The target is the ferritin-like metal-binding protein YciE from Ferrimonas marina.

Target sequence: MDLSELHQALVSKLGSNQVIHSAMGTLGALIPILYQHLDHAKPAADPSAAIAEAELAMEQLKALAGPEAVQKQLERRMAALNSKLGQMAEVEGVHLAAIHLWGAERQIIKTMGDAGGLIYALNRYQNQQSGTLSMVINALVECQVMCTRLHYLFDDQAIRLHKEKGLQRLRQTL

Starting minibinder sequence: VSFDEDSEEAEELMEEYGEAFLEAAKEGERALLKLMAKVYLLLPKKYSPAFAAAVIGNLYEEAKENGGSLFDSF

The two are predicted to dock like this:
Amino acid sequence: MDLSELHQALVSKLGSNQVIHSAMGTLGALIPILYQHLDHAKPAADPSAAIAEAELAMEQLKALAGPEAVQKQLERRMAALNSKLGQMAEVEGVHLAAIHLWGAERQIIKTMGDAGGLIYALNRYQNQQSGTLSMVINALVECQVMCTRLHYLFDDQAIRLHKEKGLQRLRQTL
Amino acid sequence: VSFDEDSEEAEELMEEYGEAFLEAAKEGERALLKLMAKVYLLLPKKYSPAFAAAVIGNLYEEAKENGGSLFDSF
Repeated sequence: MDLSELHQALVSKLGSNQVIHSAMGTLGALIPILYQHLDHAKPAADPSAAIAEAELAMEQLKALAGPEAVQKQLERRMAALNSKLGQMAEVEGVHLAAIHLWGAERQIIKTMGDAGGLIYALNRYQNQQSGTLSMVINALVECQVMCTRLHYLFDDQAIRLHKEKGLQRLRQTL
Repeated sequence: VSFDEDSEEAEELMEEYGEAFLEAAKEGERALLKLMAKVYLLLPKKYSPAFAAAVIGNLYEEAKENGGSLFDSF
């Protein structure tokens, strides 16, 4: 079963409400962990597991919201970022260019805000408020872009290892 | 189980934390994020994680609207 089929099967088995509730909790747990890396007065926990779980939750949200629509929006957003960052993005890619231009702390701050924004959009969508699917797709894409960027700020291999463990857990859930 | 943001529990939490979130937003984005992170450590101990996230998300977005933009575009 490929990854797309896995996430679609999980959404079908669990239902949209459970996928949304689980994603909101997972994203909410990421926020204070990321804040530890802004608060220099205290030791910061390794964020790798929380980042990995957020990425898995976002793949389920992608399957729920419409994978083609989410992919189209992601491509649009990446094109806009490439244009904004210009030659810097051409030399080193969007994520490193953004980190070098705006700073690592700014990316962590943006990620916390984007996670909060996605939680907000999911709650409104679950309450069936008008026009909220496009809000979910936009917020989801912002979070996907930022979580990819976190691989450059933190331990890429640790995040990937936690993601593989999470995928094994999800396959056993089926 | 869906979150009902009009529930009595949600209204009580919005009243309890609302002014603190607004005051933090007036101080700036770091103060607001600090408060949000602190409350995300507290509320899931008493409530489901999804319910806590929904309440805190509402508090954050309402405070952000009154305090202006917290982030530049990326």

All structures and binding effects described here are computed predictions, and none has been measured.

How does the binder replacement F74->G alter predicted recognition of the target? Recognition improves greatly. F74, the binder's last residue, lies in a loop, where it rests against the target's W102, R106 and K110 and makes a backbone hydrogen bond to R77. Glycine gives up all of this, and its backbone bonds to the target's R149 instead. A plausible reading is that the tail settles more easily without a bulky ring to accommodate. This candidate becomes the parent sequence, on which further replacements are made.

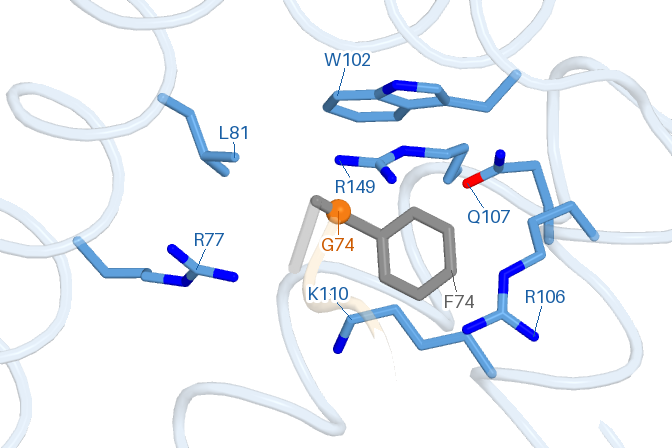
F74->G near the target's R77, W102, R106, K110 and R149, with the old side chain in gray, the new residue in orange and target residues in blue. These views use one predicted model apiece and draw its polar contacts as dashes; the description keeps to bonds found in a majority of the models.

Are E29->Q and E61->A together predicted to enhance affinity, reduce it or be neutral? They reduce it sharply. In the binder's helix 2, E29 forms a salt bridge with the target's R106 and touches I109; uncharged glutamine keeps only the I109 contact. In helix 3, E61 lies against the target's G117 and Y120, while the shorter alanine reaches only Y120. The lost charge pair, the reduced packing or both could be responsible, and the parent sequence is kept.

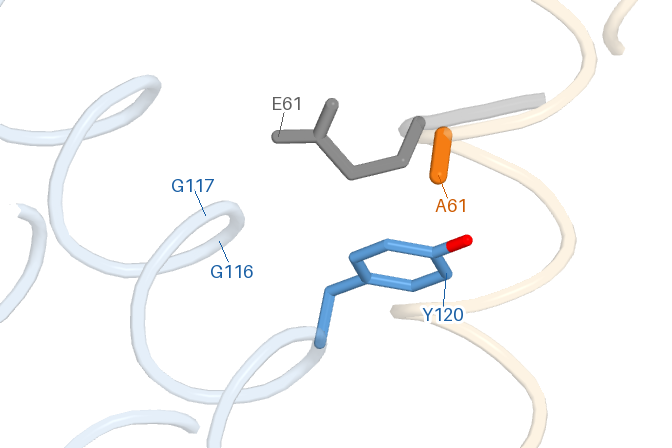
E61->A with the target's G116, G117 and Y120.

What is the modelled effect of I56->V with E61->V on binding? It is unfavourable: binding suffers. Both positions are in the binder's helix 3. I56 only grazes the target's I31, and the smaller valine has no stable contact at all. V61 still meets the target's Y120 but no longer G117. Valine is short, branched and a relatively poor helix former, so it may cost both reach and helix stability, though neither replacement can be singled out. The candidate is dropped.

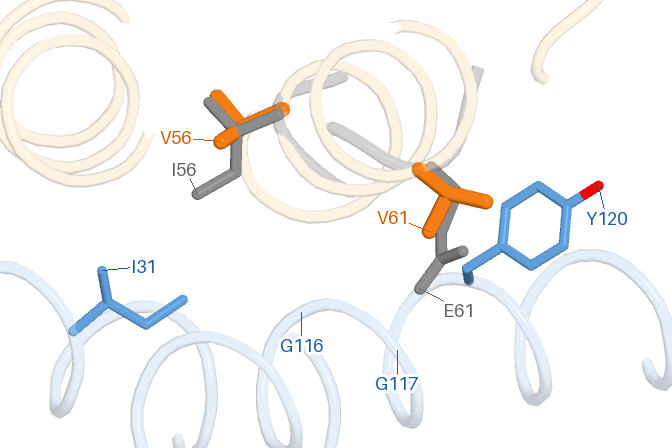
I56->V and E61->V with the target's I31, G116, G117 and Y120.

What does D72->N do to predicted affinity for the target? It leaves it about the same. D72, in the binder's tail loop, only brushes the target's R106 and K110 in the parent sequence, and asparagine makes no lasting contact. The binder's E29 also loses its salt bridge to the target's R106, and G74 its bond to R149. Neither these links nor the negative charge at position 72 appears essential. The parent sequence stays.

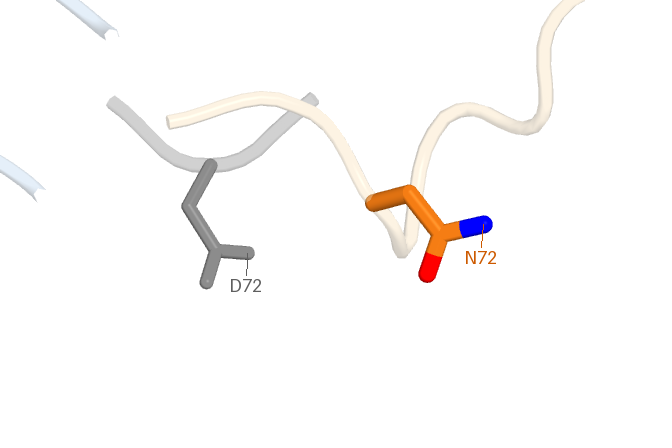
D72->N, with the old binder laid onto the new pose and no target residue near enough to be drawn.

Does predicted binding survive L41->M intact? No, it weakens greatly. L41, in the binder's helix 2, sits against the target's P32, and methionine does too, so the contacts do not explain the drop. Perhaps compact, branched leucine fits the proline ring better than a longer, more flexible chain. The parent sequence keeps L41.

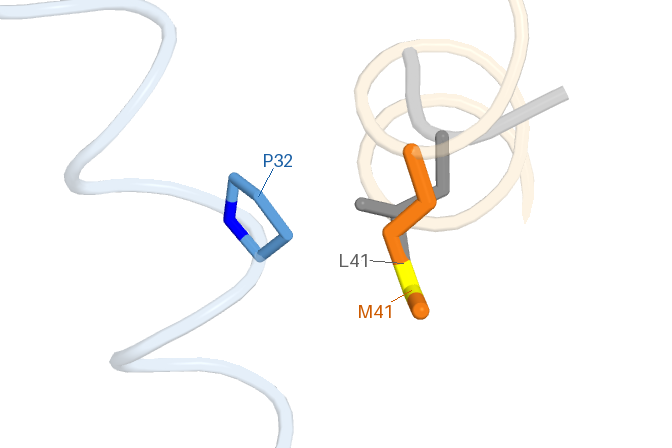
L41->M with the target's P32.

If R30->F is made, does modelled binding suffer? Yes, severely. From the binder's helix 2, R30 hydrogen-bonds to the backbone of the target's L38 and forms a salt bridge with E105. Phenylalanine trades these for nonpolar contact with L38 and I109. Farther along the helix, the binder's A37 loses touch with the target's I31 and P32, and Y40 shifts from A29 to I31. This suggests that the broad, rigid ring disturbs the seating of the helix, so the lost polar bonds need not be the cause. The candidate is set aside.

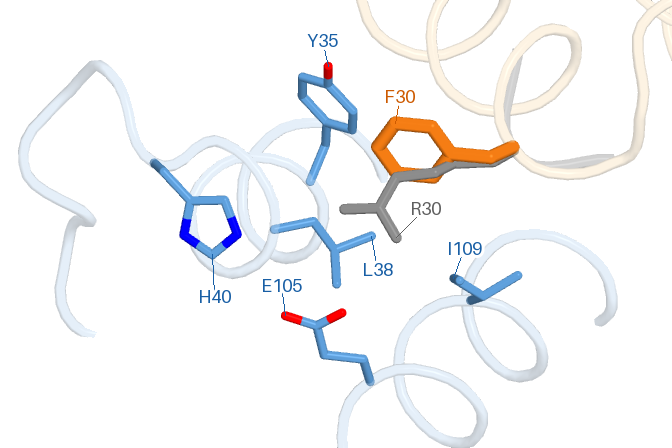
R30->F with the target's Y35, L38, H40, E105 and I109.

How does A53->G change the way the binder is predicted to recognise the target? Recognition becomes much worse. The methyl group of A53, in the binder's helix 3, nestles against the target's M24 and I119. Glycine has only a marginal contact with I119, and a new contact between the binder's P49 and the target's G25 does not compensate. Removing the methyl probably leaves a gap in a hydrophobic patch, and glycine may also loosen the helix. A53 is retained.

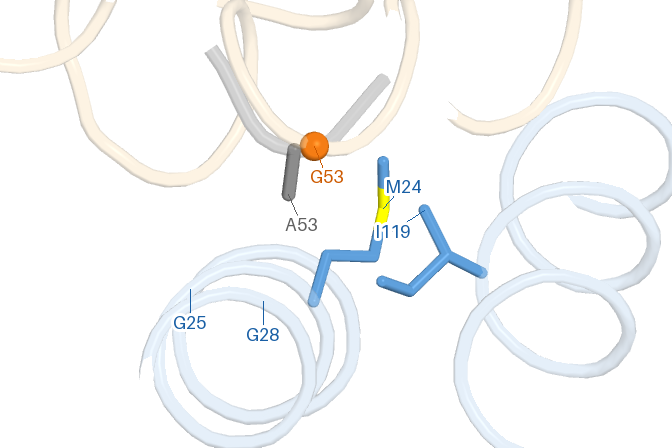
A53->G with the target's M24, G25, G28 and I119.

Is L33->V expected to be affinity-enhancing, affinity-reducing or affinity-neutral? It is strongly affinity-enhancing. Leucine and valine at this position in the binder's helix 2 both contact the target's I109 and M112. Nearby, the binder's R30 gains contact with I109, while E29 loses its salt bridge to R106. The contacts alone hardly account for so large a gain, but the smaller hydrophobic side chain may let the helix sit more snugly. This candidate, carrying G74 and V33, becomes the parent sequence.

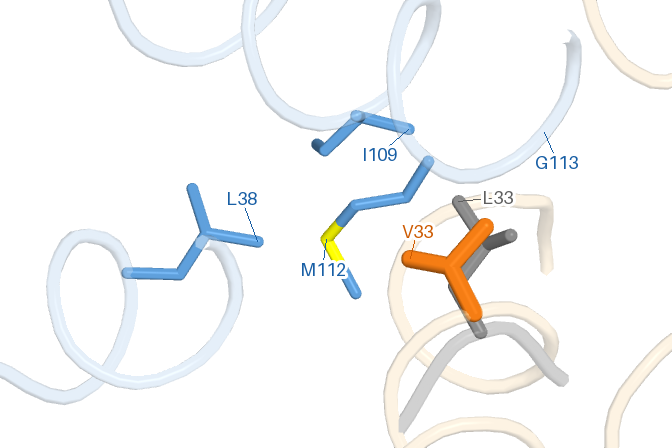
L33->V with the target's L38, I109, M112 and G113.

How would you characterise the computed effect of D4->N on binding? It is neutral: binding is essentially unaltered. D4, in the loop at the binder's N-terminus, just skims the target's N127, as does asparagine. So peripheral a position seems indifferent to losing its charge, and the parent sequence is unchanged.

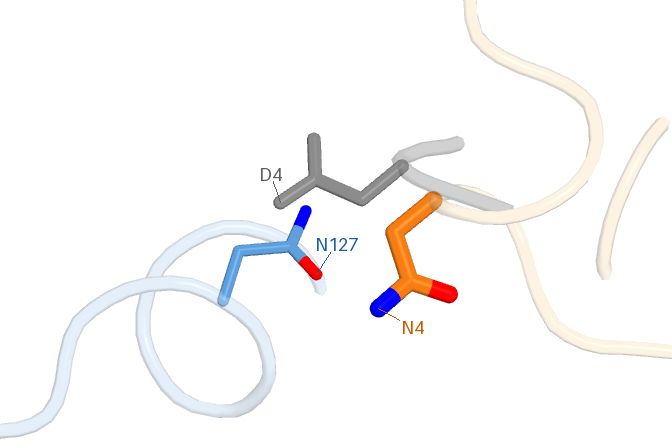
D4->N with the target's N127.

What happens to predicted affinity with S73->G? It hardly moves. S73, in the binder's tail, makes a backbone hydrogen bond to the target's K84. Glycine loses that bond and has only glancing contact with K84, W102 and K110; elsewhere, the binder's A54 parts from the target's N123. The bond may be worth little in an exposed, mobile loop, where water can replace it. The parent sequence keeps S73.

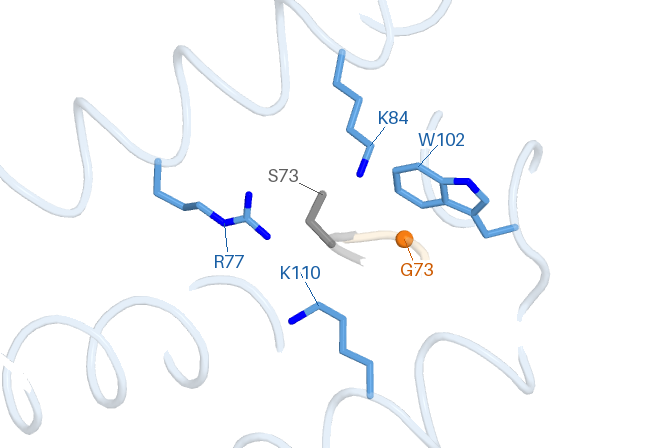
S73->G with the target's R77, K84, W102 and K110.

Does modelled binding come through Y40->F intact? Yes, at about the same level. The ring of Y40, in the binder's helix 2, lies over the target's G28, A29 and P32. Phenylalanine covers G28 and P32 and meets I31 in place of A29. Small target residues leave room for a flat ring close to the helix backbone, and the ring appears to matter more than its hydroxyl. With no clear gain, the candidate is not adopted.

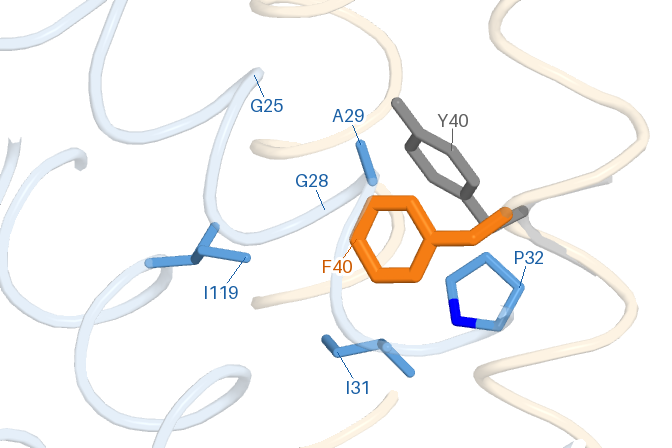
Y40->F with the target's G25, G28, A29, I31, P32 and I119.

Would predicted binding suffer from A37->K? Yes, heavily. A37, in the binder's helix 2, is tucked against the target's I31, P32 and Y35. With lysine, the complex cannot be modelled with confidence, so its new contacts are unknown. A long, charged side chain probably has no room in this close, largely nonpolar spot. The parent sequence keeps A37.

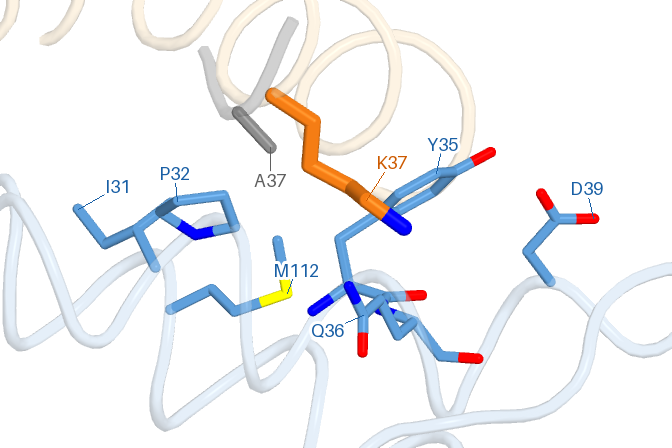
A37->K laid onto the earlier design's pose, with the target's I31, P32, Y35, Q36, D39 and M112.

How do P44->K and Y60->F together alter computed recognition of the target? Recognition improves. Position 44, in the binder's helix 2, has no consistent target contact as either proline or lysine. At position 60 in helix 3, both aromatic rings lie on the target's G113 and G116. Elsewhere, the binder's E29 regains its salt bridge to the target's R106, M36 reaches M112, and F71 reaches I109. Removing a proline may steady the helix, and removing a hydroxyl may suit the glycine-lined surface, but the two effects cannot be separated. Both replacements enter the parent sequence.

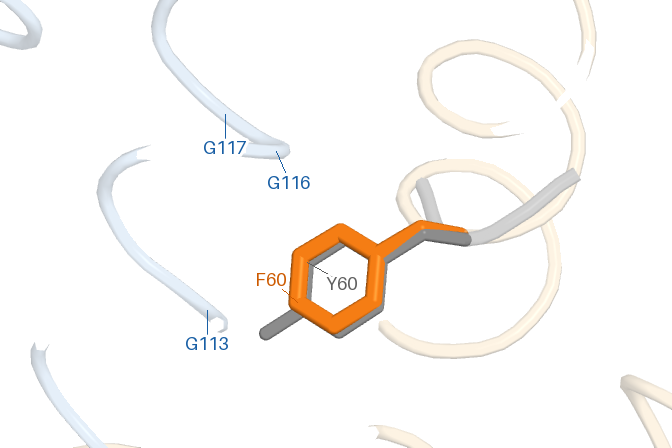
Y60->F with the target's G113, G116 and G117.

On this parent sequence, is Y40->F predicted to enhance affinity, reduce it or be neutral? It is affinity-neutral. This time phenylalanine keeps the same target partners as tyrosine: G28, A29 and P32. The binder's P49 picks up the target's G25, while M36 lets go of M112. The hydroxyl again looks dispensable, and Y40 stays.

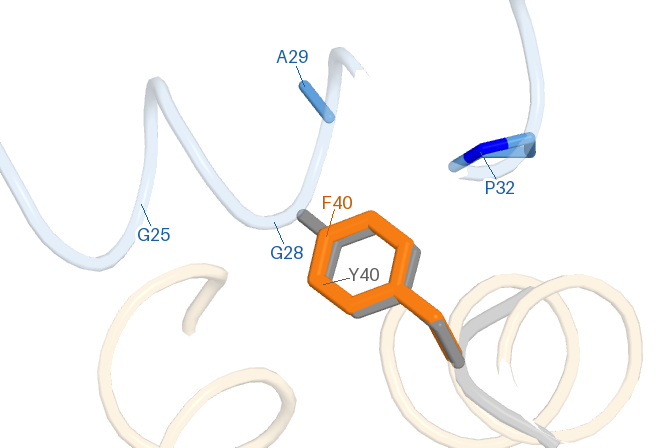
Y40->F with the target's G25, G28, A29 and P32.

What effect is Y40->F combined with E61->M expected to have on binding? The effect is neutral, with no clear change. The binder's F40 still covers the target's G28, A29 and P32, and M61 lies along G117 and Y120 just as glutamate does. Both replacements remove a polar group while preserving shape or reach, which may be why they are tolerated. Neither is carried forward.

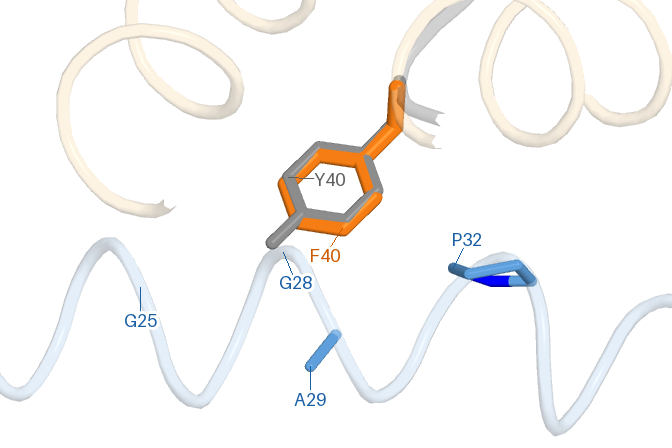
Y40->F, from the candidate that also carries E61->M, with the target's G25, G28, A29 and P32.

What does R30->M do to modelled affinity? It leaves it much as it is. Methionine loses the binder's hydrogen bond to the target's L38 backbone and its salt bridge with E105, but rests against L38 and I109. The binder's F3 also gains a backbone hydrogen bond to the target's N123. Arginine's polar bonds therefore seem replaceable. Phenylalanine touches the same target residues yet fares far worse on an earlier parent sequence, which suggests that this position prefers a slender, flexible chain. R30 is kept.

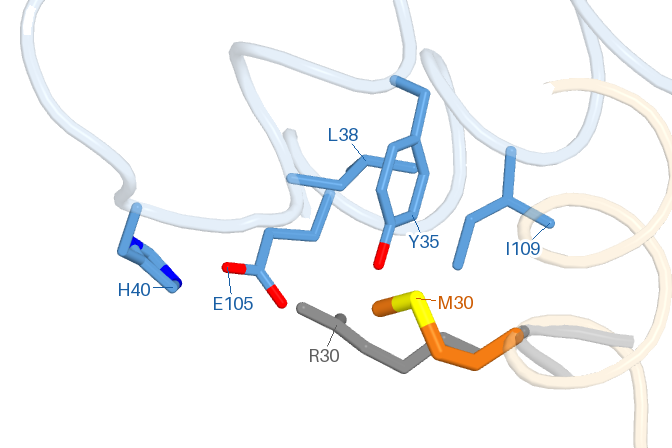
R30->M with the target's Y35, L38, H40, E105 and I109.

Does predicted binding survive E61->M on its own? Yes, essentially intact. Methionine in the binder's helix 3 preserves the contacts with the target's G117 and Y120, so the negative charge appears unnecessary. Length may count for more, since alanine and valine both lose G117, although each of those comes with another replacement that could explain its poorer result. The parent sequence is unchanged.

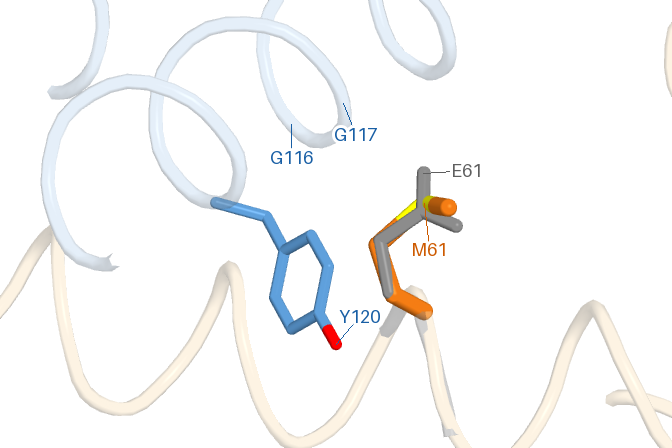
E61->M with the target's G116, G117 and Y120.

If E29->D and A53->M are made together, does computed binding suffer? Yes, it does. Aspartate keeps the charge of the binder's E29 but is shorter, losing the salt bridge to the target's R106 and nearly all contact with I109. M53 keeps the target's M24 and I119 and extends to G28. Meanwhile, the binder's Y40 loses the target's A29, E61 loses G117, and D72 loses a backbone bond to K84. Methionine may crowd the interface, or aspartate may fall short; the pair does not reveal which. The candidate is dropped.

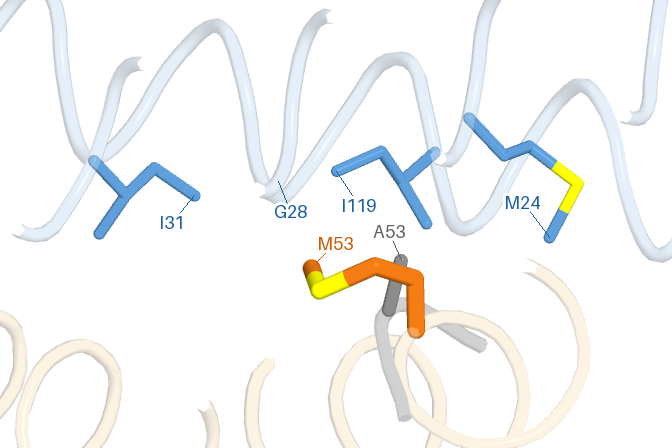
A53->M with the target's M24, G28, I31 and I119.

The best design overall carries L33->V, P44->K, Y60->F and F74->G. It has a confidently modelled interface and is predicted to bind far better than the starting minibinder.

Final sequence: VSFDEDSEEAEELMEEYGEAFLEAAKEGERALVKLMAKVYLLLKKKYSPAFAAAVIGNLFEEAKENGGSLFDSG

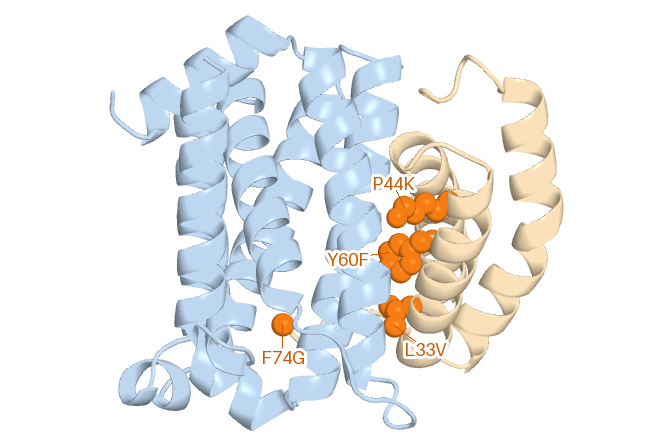
The whole final complex, with the target in pale blue, the binder in pale orange and the side chains that differ from the start as orange spheres.

For this target, the predictions favour closely fitted, mostly nonpolar side chains on the binder's helices 2 and 3. Helix 2 does best with valine rather than leucine at 33 against the target's I109 and M112, small alanine at 37 against I31, P32 and Y35, and leucine at 41 against P32. Helix 3 favours alanine at 53 against the target's M24 and I119. Aromatic rings at binder positions 40 and 60 cover the target's glycine-bearing surfaces around G28 and G113. Tyrosine and phenylalanine serve equally at 40, while F60 is supported only in combination with K44.

Around this core, the predictions favour reach and flexibility: arginine or methionine at binder position 30, and glutamate or methionine at 61. Glutamate is the safest choice at 29, opposite the target's R106, although its salt bridge comes and goes and its replacements are tested only in pairs. The loop positions 4, 72 and 73 tolerate the modest changes tried, and the tail does much better ending in glycine than in phenylalanine. The choices predicted to be most clearly harmful are phenylalanine at 30, lysine at 37, methionine at 41 and glycine at 53.